# Antibody variants against a DUF1292 domain-containing protein

The target is a DUF1292 domain-containing protein from Gammaproteobacteria.

Target sequence: MKSVPKTGLYLSTKKVKGMRLVVEDVFAEEGDDFYLVNVIDEASKDDFSAMGDEMDGEQWEALVAEYGLVHQG

Starting antibody Fv, numbered sequentially along each chain: VH: EVQLVESGGGLVQPGRSLRLSCTASGFSFSSALMSWVRQAPGKGLEWVAEIDIDNNEIHTEYAESVKGRFTISRDDSKSIVYLQMNSLRTEDTALYYCTRVVNRLILLDLSDAIFMDVWGKGTTVTVSS VL: DIQMTQSPSSVSASVGDRVTITCRASQSISSYLNWYQQKPGKAPKLLIYAASRLQGGVPSRFSGSGSGTDFTLTISSLQPEDFASYFCQQTKSDVFTFGGGTKVEME

Predicted structure:
Amino acid sequence: MKSVPKTGLYLSTKKVKGMRLVVEDVFAEEGDDFYLVNVIDEASKDDFSAMGDEMDGEQWEALVAEYGLVHQG
Amino acid sequence: EVQLVESGGGLVQPGRSLRLSCTASGFSFSSALMSWVRQAPGKGLEWVAEIDIDNNEIHTEYAESVKGRFTISRDDSKSIVYLQMNSLRTEDTALYYCTRVVNRLILLDLSDAIFMDVWGKGTTVTVSS
Amino acid sequence: DIQMTQSPSSVSASVGDRVTITCRASQSISSYLNWYQQKPGKAPKLLIYAASRLQGGVPSRFSGSGSGTDFTLTISSLQPEDFASYFCQQTKSDVFTFGGGTKVEME
């Protein structure tokens, strides 16, 4: 089983302007070889009408690499 | 609901100073870029300044026309962004809008977008002899 | 700074018309291009971000296209509430520049 991402705030090590991403949920069933991650920008997390983006582990890992994302807590 | 309310505009003589304030509510203020955009009477939109979020270092940017004269700052504890305008000129006469700037992921492209999704009603600055 | 050239500066149109507004960047901005609508006496309103993504609540008659340097806003069937000024904006660089605007007015 792959290690799933932690929920919470992620910041970019590449100083991308205004990038503050929140992993709201991670969905994986025991025994699965994949997971889904729900991500939204922090500014929109309290907007009742806003919805996050759901992505698979390959998409998440590509995003982490592209922006140098690091979990903050 | 997300709101931005500008204040501090007025009539001033060239060479004087004004400080604009923008009070934000309805969102996590510390998580958003903030910007000022102005519009001279009968003219288009001109971006003035922005202030980034505090990720260990606050970054600001300015339009060339105001660099050295204007200063953008923020007080996250009060959810206020300021625009200090020094050495005002007649060409600074405009309606000044406060804006929230968002960086959003564009999932299908594995990229991001930056845009101004919330605008205040503006505060008028008139610089005249 | 990246210059944004918007055309036409104005257009006269009737309800039901298809309206096309163009915006050209002085260098590639990928898809970092936004469109705003401003009605007289009102603050600007975001219509489109990332060149082609509709902001929530914006009618589907609005569409955006393009990447790189050439971008288009299209109103497929103009409605009475669409008479307004429209502005493009690039956010690729640290200095966010607007186009000069296009006023859409009743013929």

All structures and outcomes below are computational predictions, assessed at the binding interface rather than measured.

Trial 1. Heavy-chain L33W, N56G and R104A together make predicted binding far weaker than in the starting design. Before the swaps, heavy-chain L33 rests against target K17, N56 has no consistent partner, and R104 forms a salt bridge to target D41 and a hydrogen bond to S44. The variant cannot be placed reliably, so its contacts are unknown. Alanine lacks the groups that arginine bonds with, and tryptophan may crowd the lysine, but the effects cannot be separated.

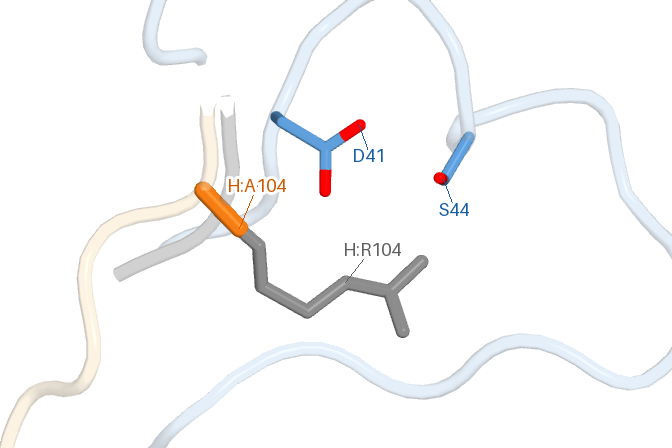
Heavy-chain R104A, overlaid on the earlier design's pose near target D41 and S44, with the old side chain in gray, the new one in orange and target residues in blue. Each close-up shows one of several predicted models, with close polar atoms joined by dashes; the discussion ignores those that don't recur across predictions.

Trial 2. With heavy-chain N103Q, the modelled interface deteriorates sharply. The original asparagine, in CDR-H3, hydrogen-bonds to the backbone of target K17 and lies against G18 and M19. Glutamine keeps the amide and adds only a methylene group, yet no dependable binding arrangement emerges. This suggests that reaching the backbone of this target loop takes a side chain of closely matched length.

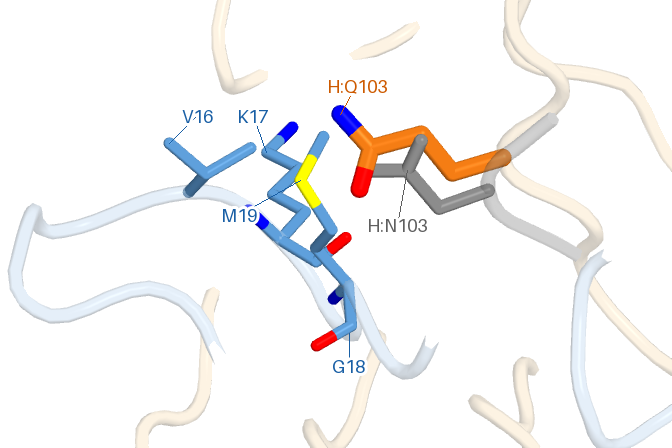
Heavy-chain N103Q beside target V16, K17, G18 and M19.

Trial 3. Heavy-chain L33D, in CDR-H1, scores far below the starting design. An acid might seem a natural partner for target K17, but that lysine already pairs with heavy-chain E50 and light-chain D94. Leucine probably covers its hydrocarbon stem, which a short, charged aspartate would do poorly. The variant's position is too uncertain to confirm this.

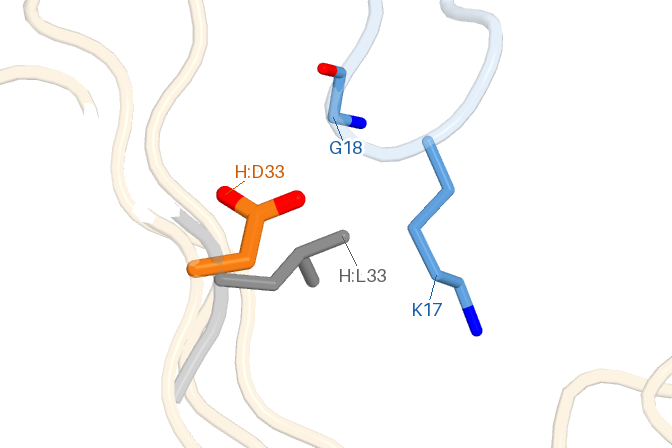
Heavy-chain L33D, overlaid on the earlier design's pose, with target K17 and G18.

Trial 4. The swap I114L in heavy-chain CDR-H3 is predicted to be helpful. Isoleucine only grazes target K17, whereas leucine settles against it. Elsewhere, heavy-chain L110 gains contact with target A62, and heavy-chain N55 loses contact with target L11. Leucine and isoleucine have the same mass and similar hydrophobicity, so the benefit probably comes from shape, with the branch one carbon farther from the backbone. This variant becomes the best design so far.

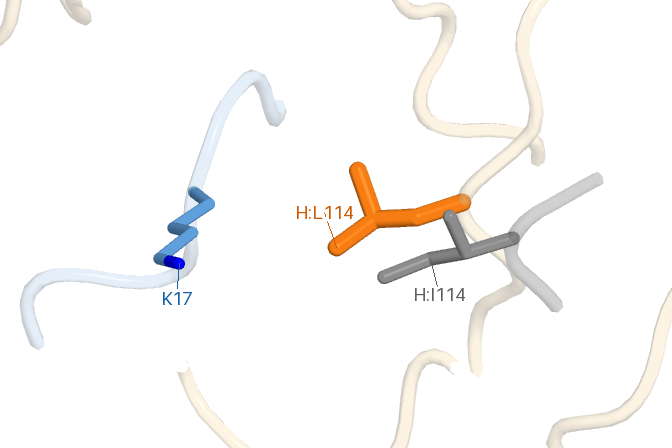
Heavy-chain I114L next to target K17.

Trial 5. Combining heavy-chain N103H and R104K with light-chain F96Y is predicted to be very harmful. In the best design so far, heavy-chain N103 bonds to the target K17 backbone, heavy-chain R104 holds target D41 and S44, and light-chain F96 just brushes K17. No trustworthy contacts can be read for the variant. Histidine may fit the loop poorly, as glutamine seems to, and lysine keeps the charge without arginine's broad hydrogen-bonding group. None of the three is tested alone.

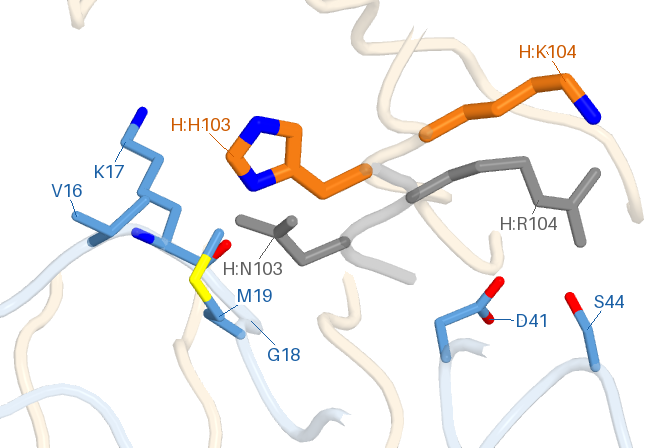
Heavy-chain N103H and R104K with target V16, K17, G18, M19, D41 and S44.

Trial 6. Predicted binding is weaker with heavy-chain D54V, I58Y, R104M and L114I. In CDR-H2, D54 has only marginal contact with target K15 beforehand, and I58 has no regular partner. The other swaps affect firmer contacts: methionine cannot form a salt bridge with target D41, and L114I undoes the earlier gain beside target K17. These two are plausible causes, although the variant's placement is unresolved.

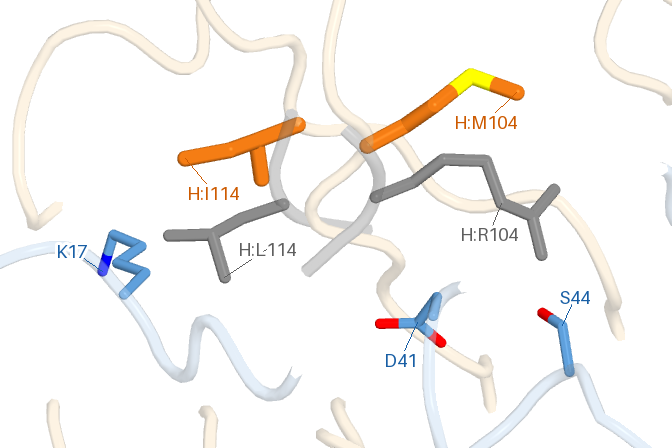
Heavy-chain R104M and L114I with target K17, D41 and S44.

Trial 7. Heavy-chain L33H scores far below the best design so far. A flat, polar ring replaces the leucine lying against target K17, and the antibody no longer has a well-defined position. Taken with the aspartate result, this suggests that the site needs a nonpolar side chain of about leucine's shape.

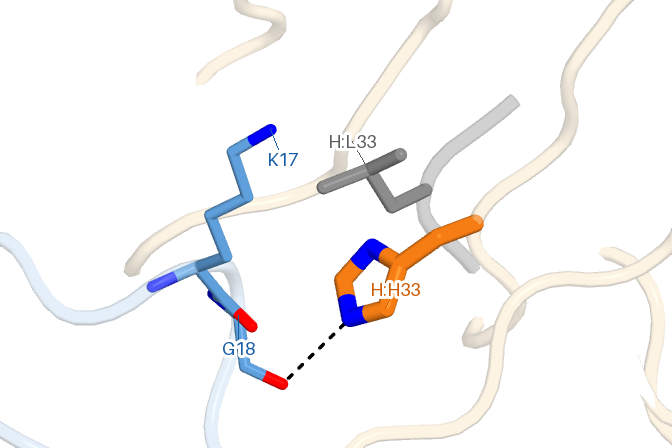
Heavy-chain L33H beside target K17 and G18.

Trial 8. The modelled interface deteriorates greatly with heavy-chain S31W, V102M and L107T plus light-chain D94Q. All four original residues touch the target. In the heavy chain, S31 meets target R20 and hydrogen-bonds to E42, V102 contacts target A43, and L107 lies on target D53 and M55. Light-chain D94 makes a salt bridge and a backbone hydrogen bond with target K17. Added bulk, reduced nonpolar surface and lost charge could each contribute, and there is no reliable complex to distinguish them.

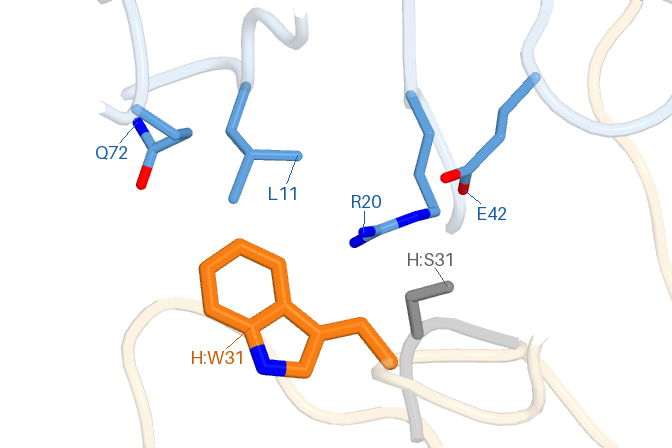
Heavy-chain S31W, overlaid on the earlier design's pose, with target L11, R20, E42 and Q72.

Trial 9. Heavy-chain D54V, R104S and L114I make predicted binding much weaker than in the best design so far. The variant gives up both the arginine that pairs with target D41 and the leucine against target K17, and its new contacts cannot be assigned. The drop exceeds that in trial 6, perhaps because serine loses arginine's length as well as its charge. That comparison is imperfect, since trial 6 also includes heavy-chain I58Y.

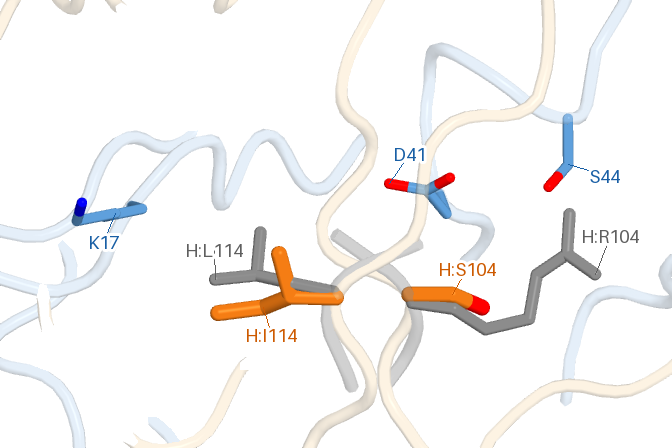
Heavy-chain R104S and L114I with target K17, D41 and S44.

Trial 10. On its own, heavy-chain R104M is predicted to be harmful. The salt bridge to target D41 and the hydrogen bond to S44 disappear, and methionine finds no lasting contact in their place. A new backbone hydrogen bond between heavy-chain I53 and target R20 does not make up the difference. This polar patch appears to need arginine's charged end, with a long side chain alone being insufficient.

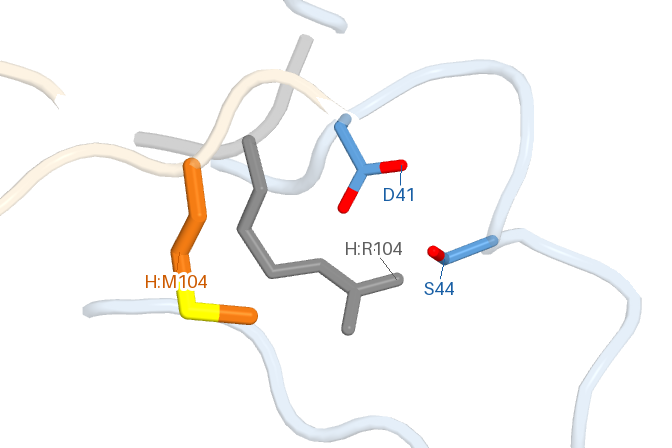
Heavy-chain R104M near target D41 and S44.

Trial 11. Light-chain S93G, in CDR-L3, is predicted to be harmless, scoring about level with the best design so far. Neither serine nor glycine engages the target consistently. The neighboring light-chain D94 loses its salt bridge to target K17 at no evident cost, possibly because heavy-chain E50 also supplies a negative charge there. The swap is not carried forward.

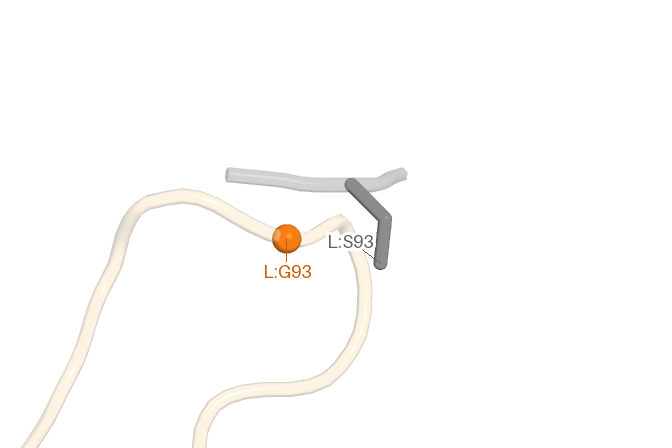
Light-chain S93G, with no target residue near enough to be drawn.

Trial 12. A variant with heavy-chain L33D, D52S and L114I scores far below the best design so far. It replaces two leucines that contact target K17, along with the aspartate that hydrogen-bonds to the backbone of target G18. Serine may be too short to keep that bond, but no convincing complex is available to check. L33D is already very damaging alone in trial 3, so this result says little about D52S.

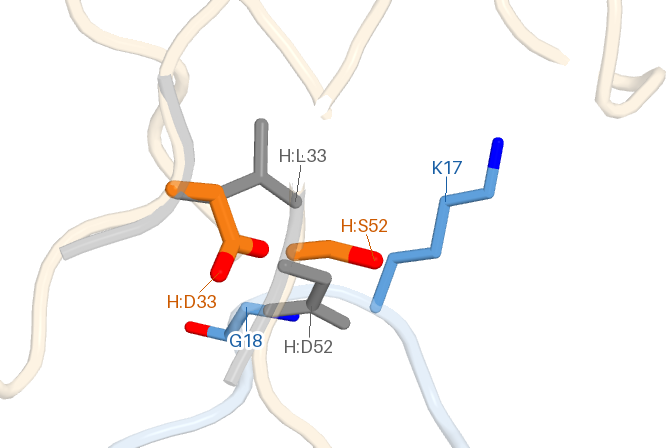
Heavy-chain L33D and D52S, overlaid on the earlier design's pose, with target K17 and G18.

Trial 13. With heavy-chain E50D, D54Q and R100I, the modelled interface improves. The shorter acid at position 50 keeps the salt bridge to target K17 while giving up its packing there. Glutamine at 54 lies against target K15 and V16, where aspartate scarcely reaches K15, and isoleucine at 100 loses arginine's faint contact with target A43. Heavy-chain L110 gains a backbone hydrogen bond to target Y67, while heavy-chain D112 loses its backbone bond and packing with that tyrosine, and heavy-chain S31 no longer rests on target R20. Glutamine's longer reach is a plausible contributor, though no swap is isolated. All three are carried forward.

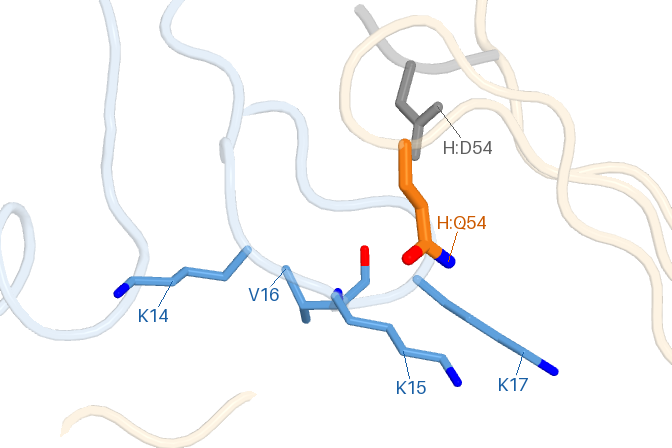
Heavy-chain D54Q alongside target K14, K15, V16 and K17.

Trial 14. Predicted binding is weaker after the CDR-H3 swap heavy-chain S111V. Serine only skims target Y67, and valine keeps no contact of its own. The adjacent heavy-chain L110 loses both its contact with target A62 and its backbone hydrogen bond to Y67, while heavy-chain L105 picks up contacts with target L21 and Y67. Valine's branching close to the backbone may reshape the loop, which would explain why a residue with so little direct contact matters.

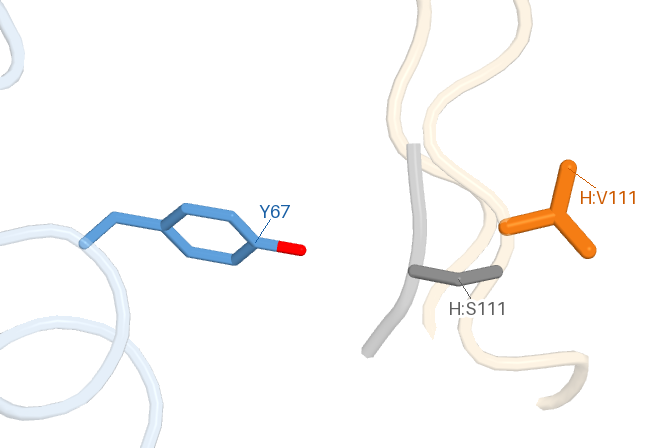
Heavy-chain S111V near target Y67.

Trial 15. Heavy-chain D50E, L110V and L114I are together predicted to be very harmful. Glutamate at 50 retains the salt bridge to target K17, isoleucine at 114 still lies against it, and light-chain D94 regains its salt bridge there. The visible loss is at heavy-chain 110, where leucine contacts target A62 and L63 and makes a backbone hydrogen bond to Y67, but valine merely grazes Y67. Valine is probably too short to reach this helix, although the two reversions may share responsibility.

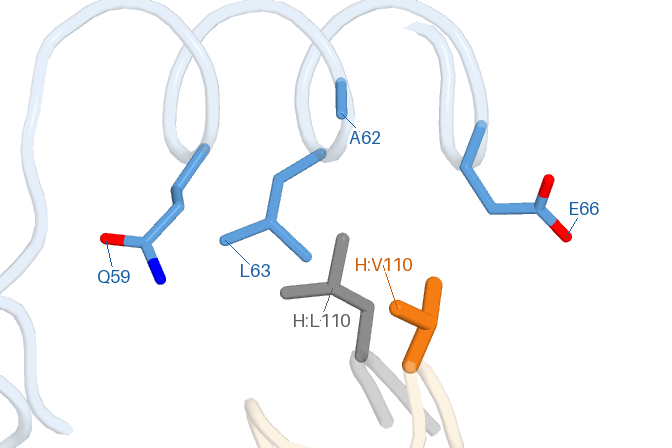
Heavy-chain L110V with target Q59, A62, L63 and E66.

Trial 16. Heavy-chain N55Q, I100R and L110F, combined with light-chain F96W, score above the best design so far. Glutamine at heavy-chain 55 rests on target T13, which asparagine only brushes. The restored arginine at 100 contacts target A43 and forms a salt bridge with D46, where isoleucine has no partner. Phenylalanine at 110 keeps target A62 and L63 and extends to E66, though the backbone bond to Y67 is lost. Light-chain W96 stays at the fringe of target K17, as phenylalanine does. Heavy-chain D112 regains its packing against target Y67, and light-chain D94 loses its backbone bond to target K17. Wider helix coverage and the new charge pair may both help, but the gain belongs to the four swaps as a set, and all are kept.

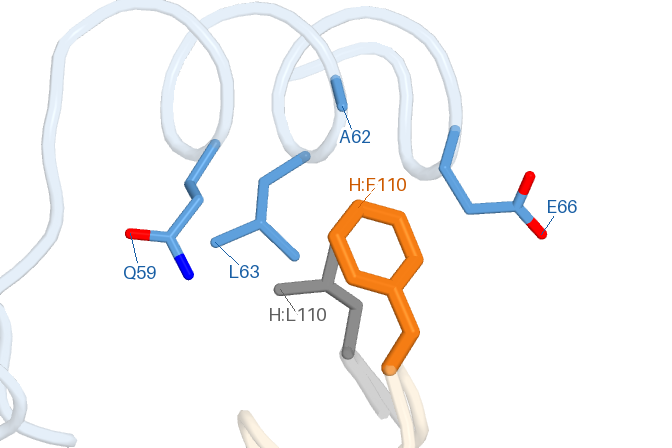
Heavy-chain L110F with target Q59, A62, L63 and E66.

The trial 16 variant is the best design overall, with far stronger predicted binding than the starting design. It differs from the start by heavy-chain E50D, D54Q, N55Q, L110F and I114L and by light-chain F96W.

Final sequence: VH: EVQLVESGGGLVQPGRSLRLSCTASGFSFSSALMSWVRQAPGKGLEWVADIDIQQNEIHTEYAESVKGRFTISRDDSKSIVYLQMNSLRTEDTALYYCTRVVNRLILLDFSDALFMDVWGKGTTVTVSS VL: DIQMTQSPSSVSASVGDRVTITCRASQSISSYLNWYQQKPGKAPKLLIYAASRLQGGVPSRFSGSGSGTDFTLTISSLQPEDFASYFCQQTKSDVWTFGGGTKVEME

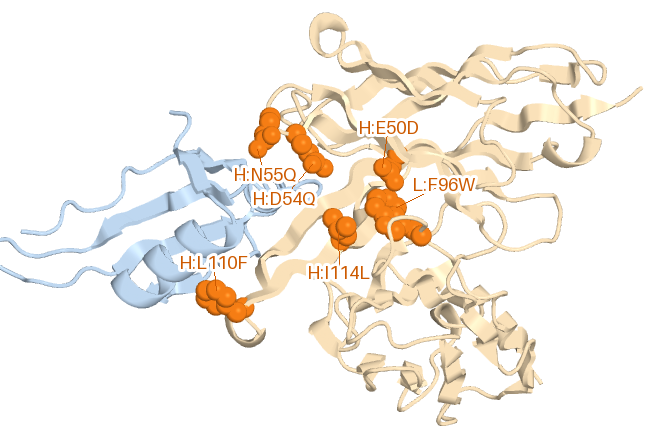
The whole final complex, with the target in pale blue, the antibody in pale orange and side chains that differ from the start as orange spheres.

The predictions favor a binder that surrounds target K17 and its loop with both nonpolar and polar partners, here supplied mainly by the heavy chain. Leucines at heavy-chain 33 and 114 lie against the lysine, an acid at 50 pairs with its charge, and the short polar side chains of D52 and N103 bond to the loop's backbone. Glutamines at heavy-chain 54 and 55 appear to suit the adjoining stretch of that loop, although they are tested only in combinations.

Two other regions complete the modelled interface. The acidic patch of the target favors arginine at heavy-chain 104, facing target D41 and S44, and with less certainty at heavy-chain 100, facing target D46. The target helix around A62, L63 and E66 and the strand bearing M55 are met by large hydrophobic side chains at heavy-chain 105, 107 and 110, while heavy-chain D112 hydrogen-bonds to target Y67.

Single swaps in the heavy chain argue against aspartate or histidine at 33, a longer amide at 103, an uncharged replacement at 104 and valine at 111, and they favor leucine over isoleucine at 114. A shorter side chain at heavy-chain 110 also looks unfavorable, on evidence from a combined swap. Chemical similarity is a poor guarantee against this target, since one added methylene group or a shifted branch is enough to change predicted binding.